Antibody side-chain swaps against a DUF2188 domain

The antibody covers a patch of strands and loops on a DUF2188 domain-containing protein from Paraburkholderia, including the target's C-terminal stretch and several aromatic and charged side chains. All structures and binding effects described here are computer predictions, and none is a laboratory measurement.

Target sequence: MTEEQKQTYALDPANKGWIVGWAVVRNSHWDLAGLFPAEEEVEAARSKLAGTYEVRHGSRKLGSNDFIGS

Starting antibody Fv: VH: QVQLVQSGAEVKKPGSSVKVSCKSSGGNVKFNPISWVRQAPGQGLDWMGGIRLYDGTTAYAQKFQGRVTISADIFSNTAYMELNSLTSEDTAVYFCARARYYGNHLFVDVWGQGTTVTVSS VL: QSALTQPPAVSGTPGQRVTISCSGSDSNSDYNGVNWYQQFPGTAPKLLIYSTNKRPSVVPDRFSGSKSGTSASLAISGLQSEDEAEYYCAASDPGGISYVFGGGTQLTVL

A model of the two together, with the target as the first chain:
Amino acid sequence: MTEEQKQTYALDPANKGWIVGWAVVRNSHWDLAGLFPAEEEVEAARSKLAGTYEVRHGSRKLGSNDFIGS
Amino acid sequence: QVQLVQSGAEVKKPGSSVKVSCKSSGGNVKFNPISWVRQAPGQGLDWMGGIRLYDGTTAYAQKFQGRVTISADIFSNTAYMELNSLTSEDTAVYFCARARYYGNHLFVDVWGQGTTVTVSS
Amino acid sequence: QSALTQPPAVSGTPGQRVTISCSGSDSNSDYNGVNWYQQFPGTAPKLLIYSTNKRPSVVPDRFSGSKSGTSASLAISGLQSEDEAEYYCAASDPGGISYVFGGGTQLTVL
């Protein structure tokens, strides 16, 4: 995680090493396509992708594609 | 944190319908699927169906297909389950439950208090 | 989703370790997302374990989950009389919103 990412995303107080954000995900054949700090940014990104992608708010584990919805 | 509060107990006649509400507080139903699960007296948990409110996707267990309608209203933060053509076999406690994903695996983590529906003549 | 099979009953004495199994009815071998629930009579179920082996912070660490081949297991160590309850496994298809519960296992503490 870059210093810029640490400054942009809130840390998950319940899970050390996880950051909070808005994710674009595909549940069928799992794909974490992006994480964004603001809801507006994530919806813009989602709208450019296939209808199988959706928005989730939650936490991503740094250094992996693990994600848990809030 | 997140709580699900369901509508009160109902007594219904055979052939009628019931609509149970499930209001979420402390959370956002837009992004969490809501499942409906029933439990007849002395029986196990029986998944009825669910809704992913963000895109309006619904799924129903085959056992209930054609009799159940699940919906949600994002503005009231409330999900609904309507079951038609009731018989005495539908007497049960009906739960709503909030689901989350860990990766692409769904799990239910918050349950409503249950709504008792009694179907009798 | 295939049916999930659980033993209908298990028993143990205080202090023992007991396990409850959960297996699919077909050749489906991917149960990495098996979840476990505890239910006392007259109450809503409570999440114990999600994603095979993840435990919410409010759940005591004597509850644990594991997977072996096509079967998942819930283990309860240091068994207590308050653990007497019905236990359910559950799973979903990857990426789906559909869900299935096992038939339940009544745990009796002797």

Residues are numbered sequentially along each chain, not by an antibody numbering scheme. At the start, heavy-chain CDR-H3 lies along the target's D66 to G69 and also reaches W18, N27, W30 and R56. In CDR-H1 and CDR-H2, heavy-chain F31 and Y54 rest on target W22 and V55, while heavy-chain K30 and R52 form salt bridges with target E39 and E54. Each design is made from the current lead, initially this antibody, and compared with it.

Design 1. Heavy-chain Y102E and G103L with light-chain G95Y are expected to hurt. In CDR-H3, Y102 had packed on target W18 and I68 and hydrogen-bonded to D66, while G103 bonded to target R56 and F67 through its backbone. G95, in CDR-L3, only grazed target N27. The variant cannot be placed reliably. A glutamate near acidic D66 is a plausible problem, but the swaps cannot be separated.

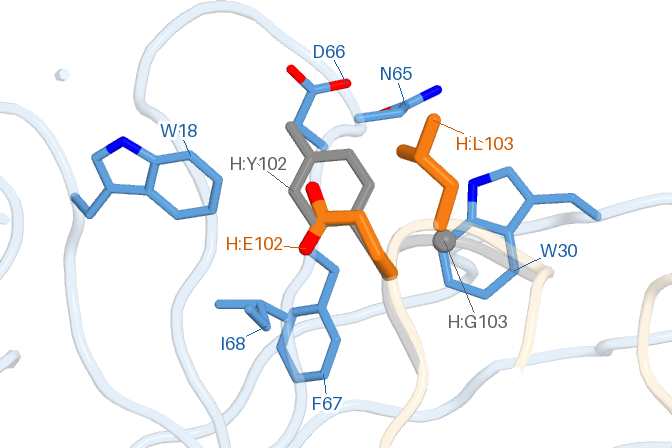
Heavy-chain Y102E and G103L laid onto the earlier pose near target W18, W30, D66 and I68, with old side chains gray, new ones orange and target residues blue. Throughout, dashed lines are the polar contacts of just the one model drawn; a bond that most other predictions lack is treated as absent in the text.

Design 2. Heavy-chain Y101H, Y102M and G103M score below the current lead. Y101 had rested against target R56 and paired its backbone with target G69. With three neighboring CDR-H3 residues changed, no dependable pose emerges. Losing both tyrosines may remove flat surfaces that seat the loop.

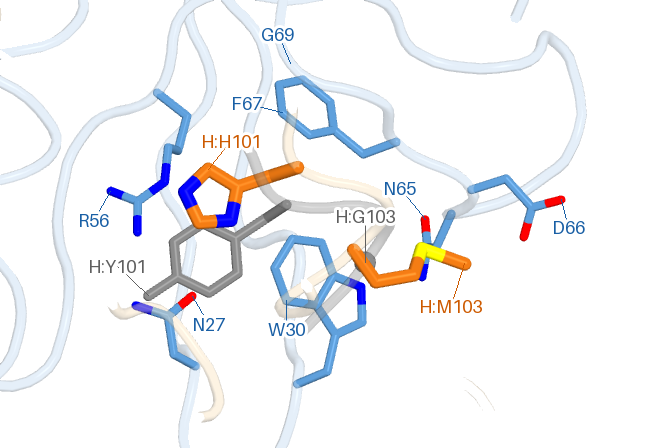
Heavy-chain Y101H and G103M with target W30, R56, D66, F67 and G69.

Design 3. Heavy-chain N32I, in CDR-H1, is predicted to be harmless, though no improvement, and is not kept. The asparagine's hydrogen bond to the target's S70 backbone disappears, and isoleucine finds no steady partner. Heavy-chain R100 also loses its bond to target G69, and heavy-chain F107 leaves target I68. These contacts appear dispensable here.

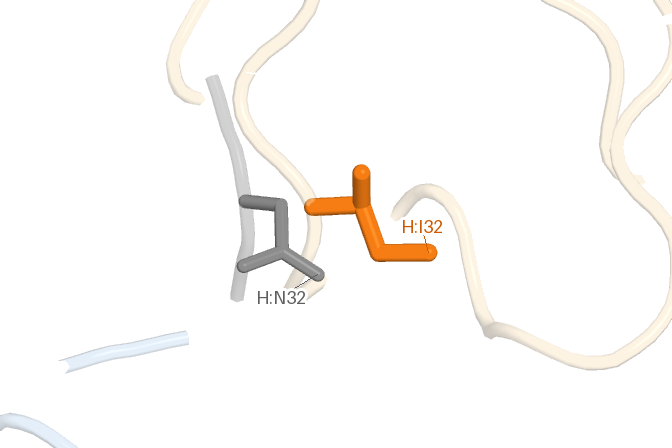
Heavy-chain N32I, with the old binder laid onto the new pose and no target residue close enough to draw.

Design 4. Heavy-chain Y101K and Y102K with light-chain P94T are disfavored by the calculation. P94, in CDR-L3, had only brushed target N27, whereas the tyrosines lay against target R56, W18 and I68. The new pose is too uncertain to read. Flexible, charged lysines may be poor substitutes for those rings.

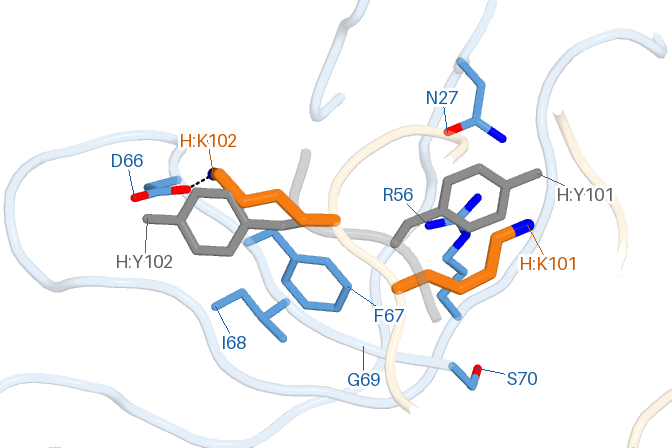
Heavy-chain Y101K and Y102K with target R56, D66, I68 and G69.

Design 5. Heavy-chain N32S is expected to help. Serine only skims target S70, giving up the asparagine's hydrogen bond, and heavy-chain R100 loses its bond to target G69. However, heavy-chain Y101 now packs on target G69 and S70, and heavy-chain D55 no longer sits close to the like-charged target E54. A smaller residue may let the loops settle more comfortably. This becomes the current lead.

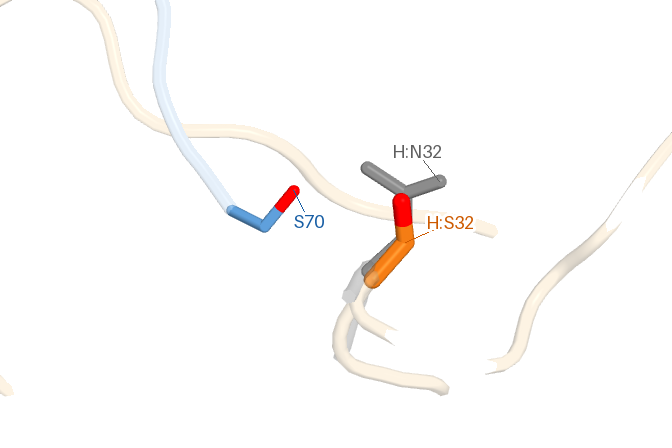
Heavy-chain N32S beside target S70, with the old binder laid onto the new pose.

Design 6. Heavy-chain R100K, Y101R and G103L together score level with the current lead, which stays. Lysine preserves the packing on target I68. R101 keeps the backbone pairing with target G69 and bonds to the S70 backbone, but brings positive charge near target R56. L103 adds packing on target W30, D66 and F67. Gains and losses may cancel, and position 103 evidently has room for a side chain.

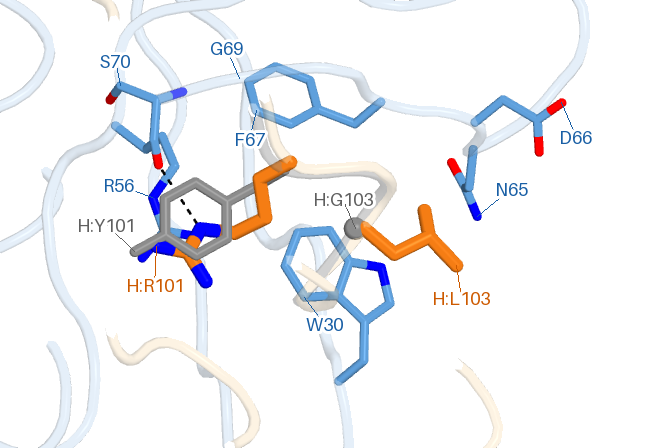
Heavy-chain Y101R and G103L with target W30, R56, D66, F67, G69 and S70.

Design 7. Heavy-chain N104Y, in CDR-H3, is predicted to be harmful. Tyrosine packs on target N27 and W30, as asparagine did, but loses the hydrogen bond to the N27 backbone. A new bond from heavy-chain N28 to target H57 does not compensate. The short amide probably offers a polar fit that the ring cannot reproduce.

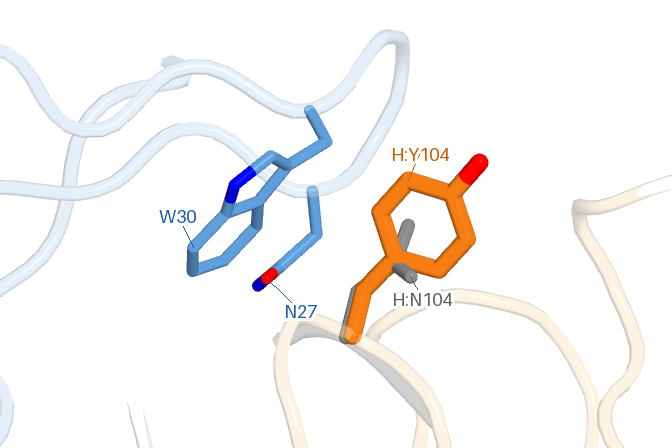
Heavy-chain N104Y with target N27 and W30.

Design 8. Heavy-chain F31H is expected to make little difference and is not carried forward. In the current lead's pose, this CDR-H1 phenylalanine has only glancing contact with target S70, and histidine behaves likewise. With so little contact, a more polar ring presumably has little to gain or lose.

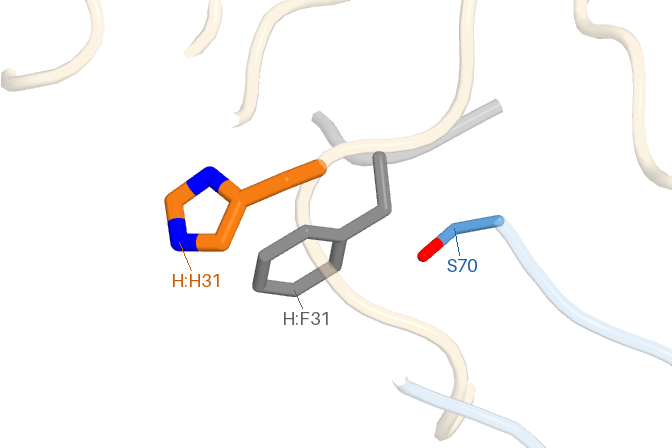
Heavy-chain F31H beside target S70.

Design 9. Heavy-chain Y101Q is expected to give a much weaker binder. The tyrosine had packed on target R56, G69 and S70, and with glutamine no trustworthy pose is found. Although the hydrogen bond to G69 uses only backbone atoms, it may need a large side chain to support it. Arginine, tolerated alongside other swaps in design 6, also offers a long reach and a flat face.

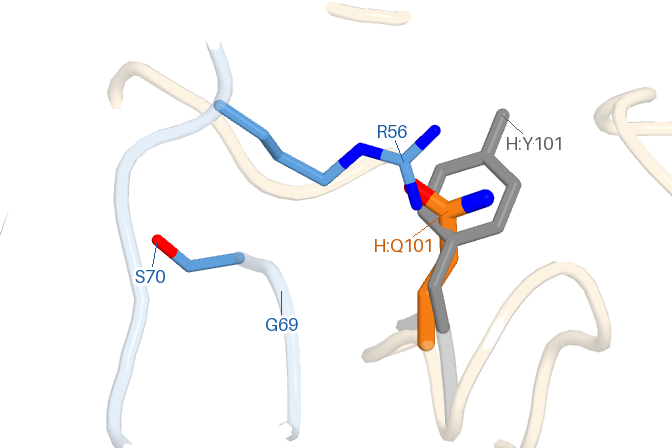
Heavy-chain Y101Q with target R56, G69 and S70.

Design 10. Heavy-chain G103N is favored by the calculation. Asparagine keeps glycine's backbone pairing with target F67, packs on W30, and adds hydrogen bonds to D66 and the F67 backbone, while its own backbone bonds to target R56. Elsewhere, heavy-chain Y54 bonds to target E43 and heavy-chain Y102 packs on target W18. A compact amide seems to fill the space while satisfying its polar groups. N103 joins S32 in the current lead.

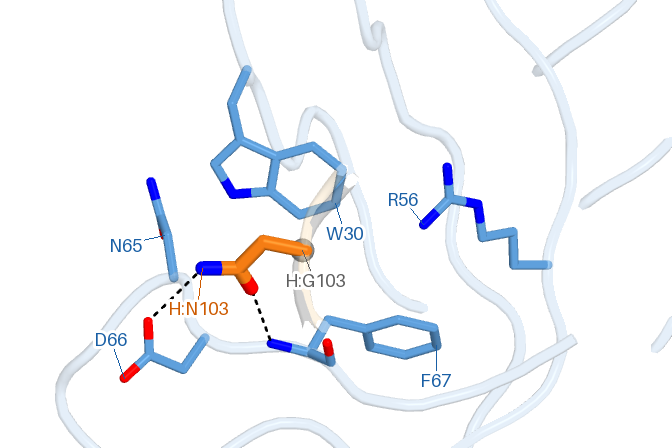
Heavy-chain G103N with target W30, R56, D66 and F67.

Design 11. Heavy-chain F31Y and R52Y with light-chain G33A score above the current lead and are all carried forward. Position 31 packs on target W22 before and after. In CDR-H2, Y52 trades a salt bridge with target E54 for packing on R56, plausibly because aromatic rings suit arginine. Position 33, in CDR-L1, makes no lasting contact either way. Heavy-chain S32 and Y54 gain bonds to target S70 and E39 respectively. Against this, heavy-chain D55 again nears target E54, Y101 leaves target S70, and Y102 loses its bond to target D66. No single swap can take the credit.

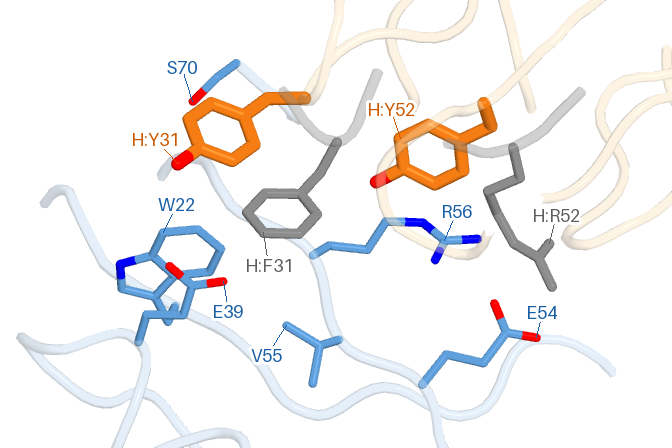
Heavy-chain F31Y and R52Y with target W22, E54, R56 and S70.

Design 12. Heavy-chain Y52E and N103Q with light-chain Y31S are expected to hurt badly. E52 forms a salt bridge with target R56 but also sits near acidic E54. The longer Q103 stays on target W30 yet loses the side-chain bonds to D66 and F67. Light-chain position 31, in CDR-L1, has no steady contact either way. Heavy-chain Y54 also loses its hold on target W22 and E39. The salt bridge apparently cannot offset these changes.

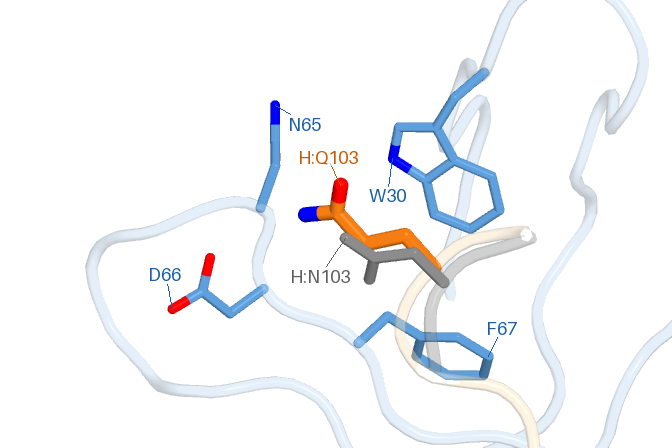
Heavy-chain N103Q with target W30, D66 and F67.

Design 13. Heavy-chain K30N, Y102F and N103F score far below the current lead. K30, in CDR-H1, had only grazed target E39, but Y102 covered target W18, D66 and I68, and N103 bonded to target D66 and F67. The complex cannot be modelled with confidence. Phenylalanine side chains cannot donate hydrogen bonds, which may matter beside D66.

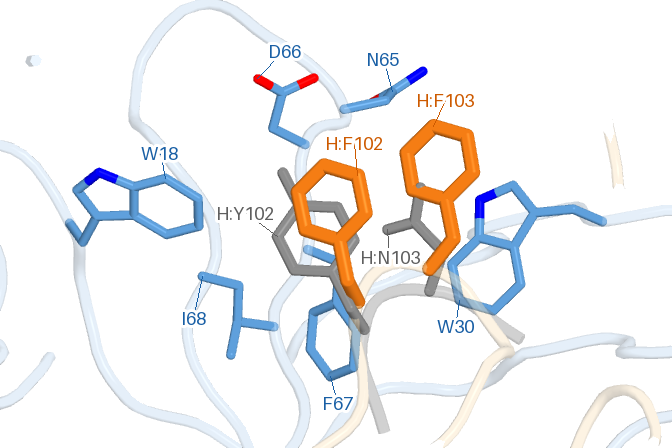
Heavy-chain N103F and Y102F with target W18, W30, D66, F67 and I68.

Design 14. Heavy-chain D55Q, Y102K and N103T are predicted to be harmful. Q55, in CDR-H2, removes the like-charge pairing with target E54, packs on it and bonds to the target's V55 backbone. K102 makes a salt bridge with target D66 but gives up W18 and I68. T103 stays on target W30 without asparagine's side-chain bonds, and heavy-chain Y54 releases target E43. Better charge matching seems insufficient to repay the lost fit.

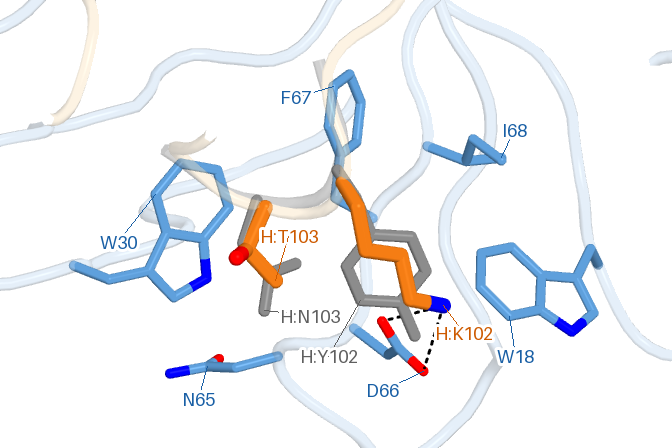
Heavy-chain N103T and Y102K with target W18, W30, D66, F67 and I68.

Design 15. Heavy-chain N103Y is strongly disfavored by the calculation. Tyrosine still packs on target W30 and bonds to D66, but loses the side-chain bond to the F67 backbone. Neighboring Y102 comes off target W18 and D66, and heavy-chain Y54 loses target E43. New contacts, including a salt bridge from heavy-chain K30 to target E39, do not rescue it. The ring probably takes up room that its neighbor needs.

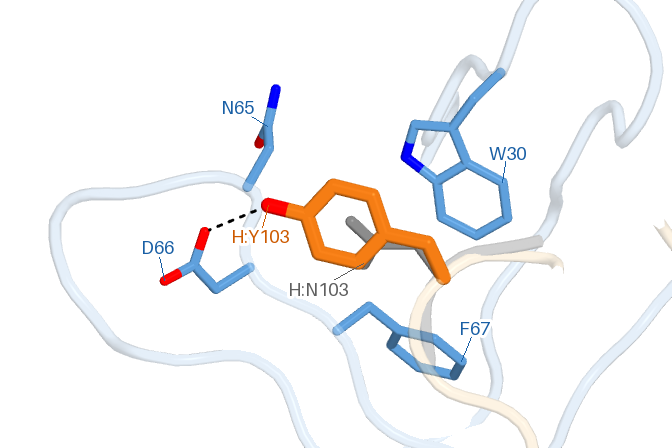
Heavy-chain N103Y with target W30, D66 and F67.

Design 16. Heavy-chain Y54R, R100H and Y102F are expected to give a weaker binder. In CDR-H2, Y54 had packed on target W22 and V55 and bonded to E39 and E43. Arginine instead bonds to the target backbone at V55 and S70, with no salt bridge to either glutamate. H100 exchanges target I68 and G69 for a bond to S70, and F102 no longer reaches target W18. Heavy-chain Y31 also leaves target W22. Lost packing is a plausible cause, though the swaps are not isolated.

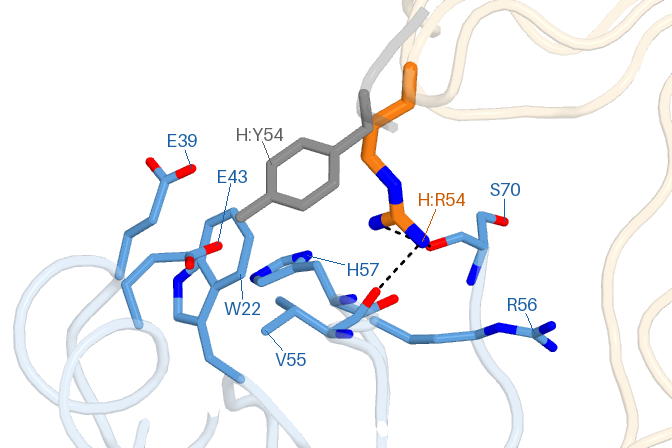
Heavy-chain Y54R with target W22, E39, E43, V55 and S70.

Design 17. Heavy-chain Y54T scores below the current lead. Threonine retains a hydroxyl but makes no steady contact, apparently too short to span target W22, V55 and the two glutamates. The bond to target D66 also shifts from heavy-chain N103 to Y102. Tyrosine's ring and reach both seem useful at position 54.

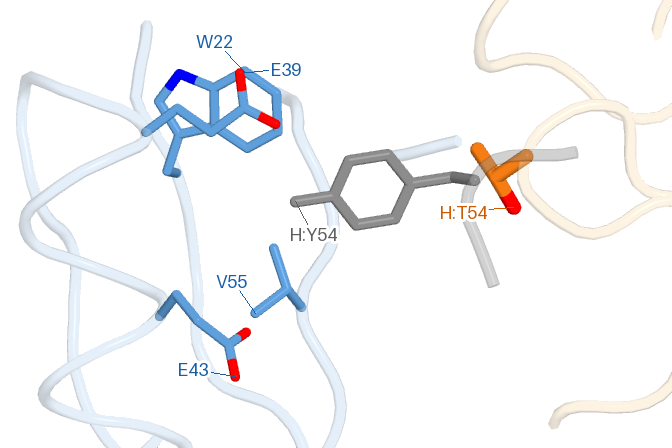
Heavy-chain Y54T with target W22, E39, E43 and V55.

Design 18. Heavy-chain Y54D is predicted to be very harmful. Like threonine, aspartate keeps none of the tyrosine's contacts, and heavy-chain N103 again loses its bond to target D66. The larger penalty may come from bringing negative charge toward target E39 and E43, although the contacts show no direct clash.

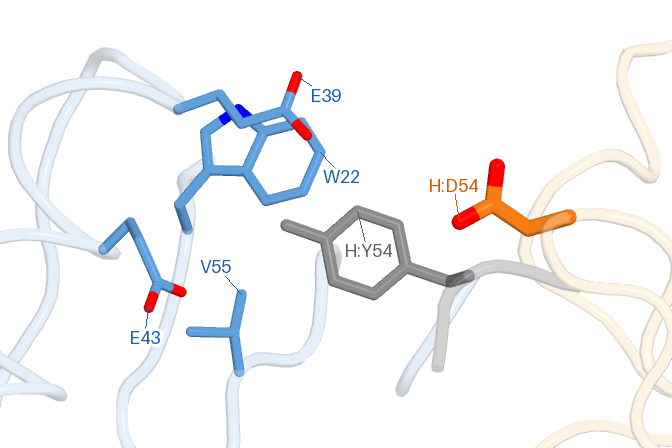
Heavy-chain Y54D with target W22, E39, E43 and V55.

The best design overall is design 11, carrying heavy-chain F31Y, N32S, R52Y and G103N and light-chain G33A. It is expected to be a much stronger binder than the starting antibody, and its modelled interface is moderately confident.

Final antibody Fv: VH: QVQLVQSGAEVKKPGSSVKVSCKSSGGNVKYSPISWVRQAPGQGLDWMGGIYLYDGTTAYAQKFQGRVTISADIFSNTAYMELNSLTSEDTAVYFCARARYYNNHLFVDVWGQGTTVTVSS VL: QSALTQPPAVSGTPGQRVTISCSGSDSNSDYNAVNWYQQFPGTAPKLLIYSTNKRPSVVPDRFSGSKSGTSASLAISGLQSEDEAEYYCAASDPGGISYVFGGGTQLTVL

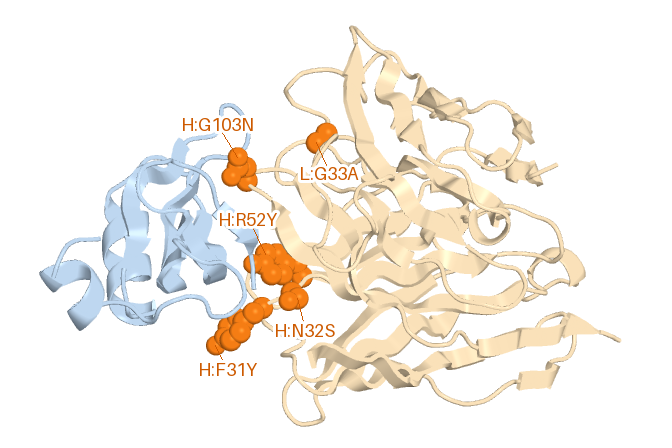
The final complex, with the target pale blue, the binder pale orange and side chains that differ from the start as orange spheres.

Against this target, the predictions favor a heavy-chain CDR-H3 that pairs its backbone with target F67 and G69 and supports that pairing with fitted side chains. They favor tyrosine at 101 against target R56, and tyrosine at 102 over target W18, D66 and I68, although 102 was only ever changed alongside other positions. At 103 and 104 they favor asparagine, compact enough to rest on target W30 while hydrogen-bonding to D66 and F67, or to N27.

Elsewhere on the heavy chain, the predictions favor tyrosine at 54, with its ring on target W22 and V55 and its hydroxyl reaching E39 and E43, and a small serine at 32. Tyrosines at 31 and 52 are supported only as part of a combination. The calculations argue against glutamine at 101, bulky rings at 103 and 104, short or acidic residues at 54, and trading the packing of Y52 or Y102 for a salt bridge.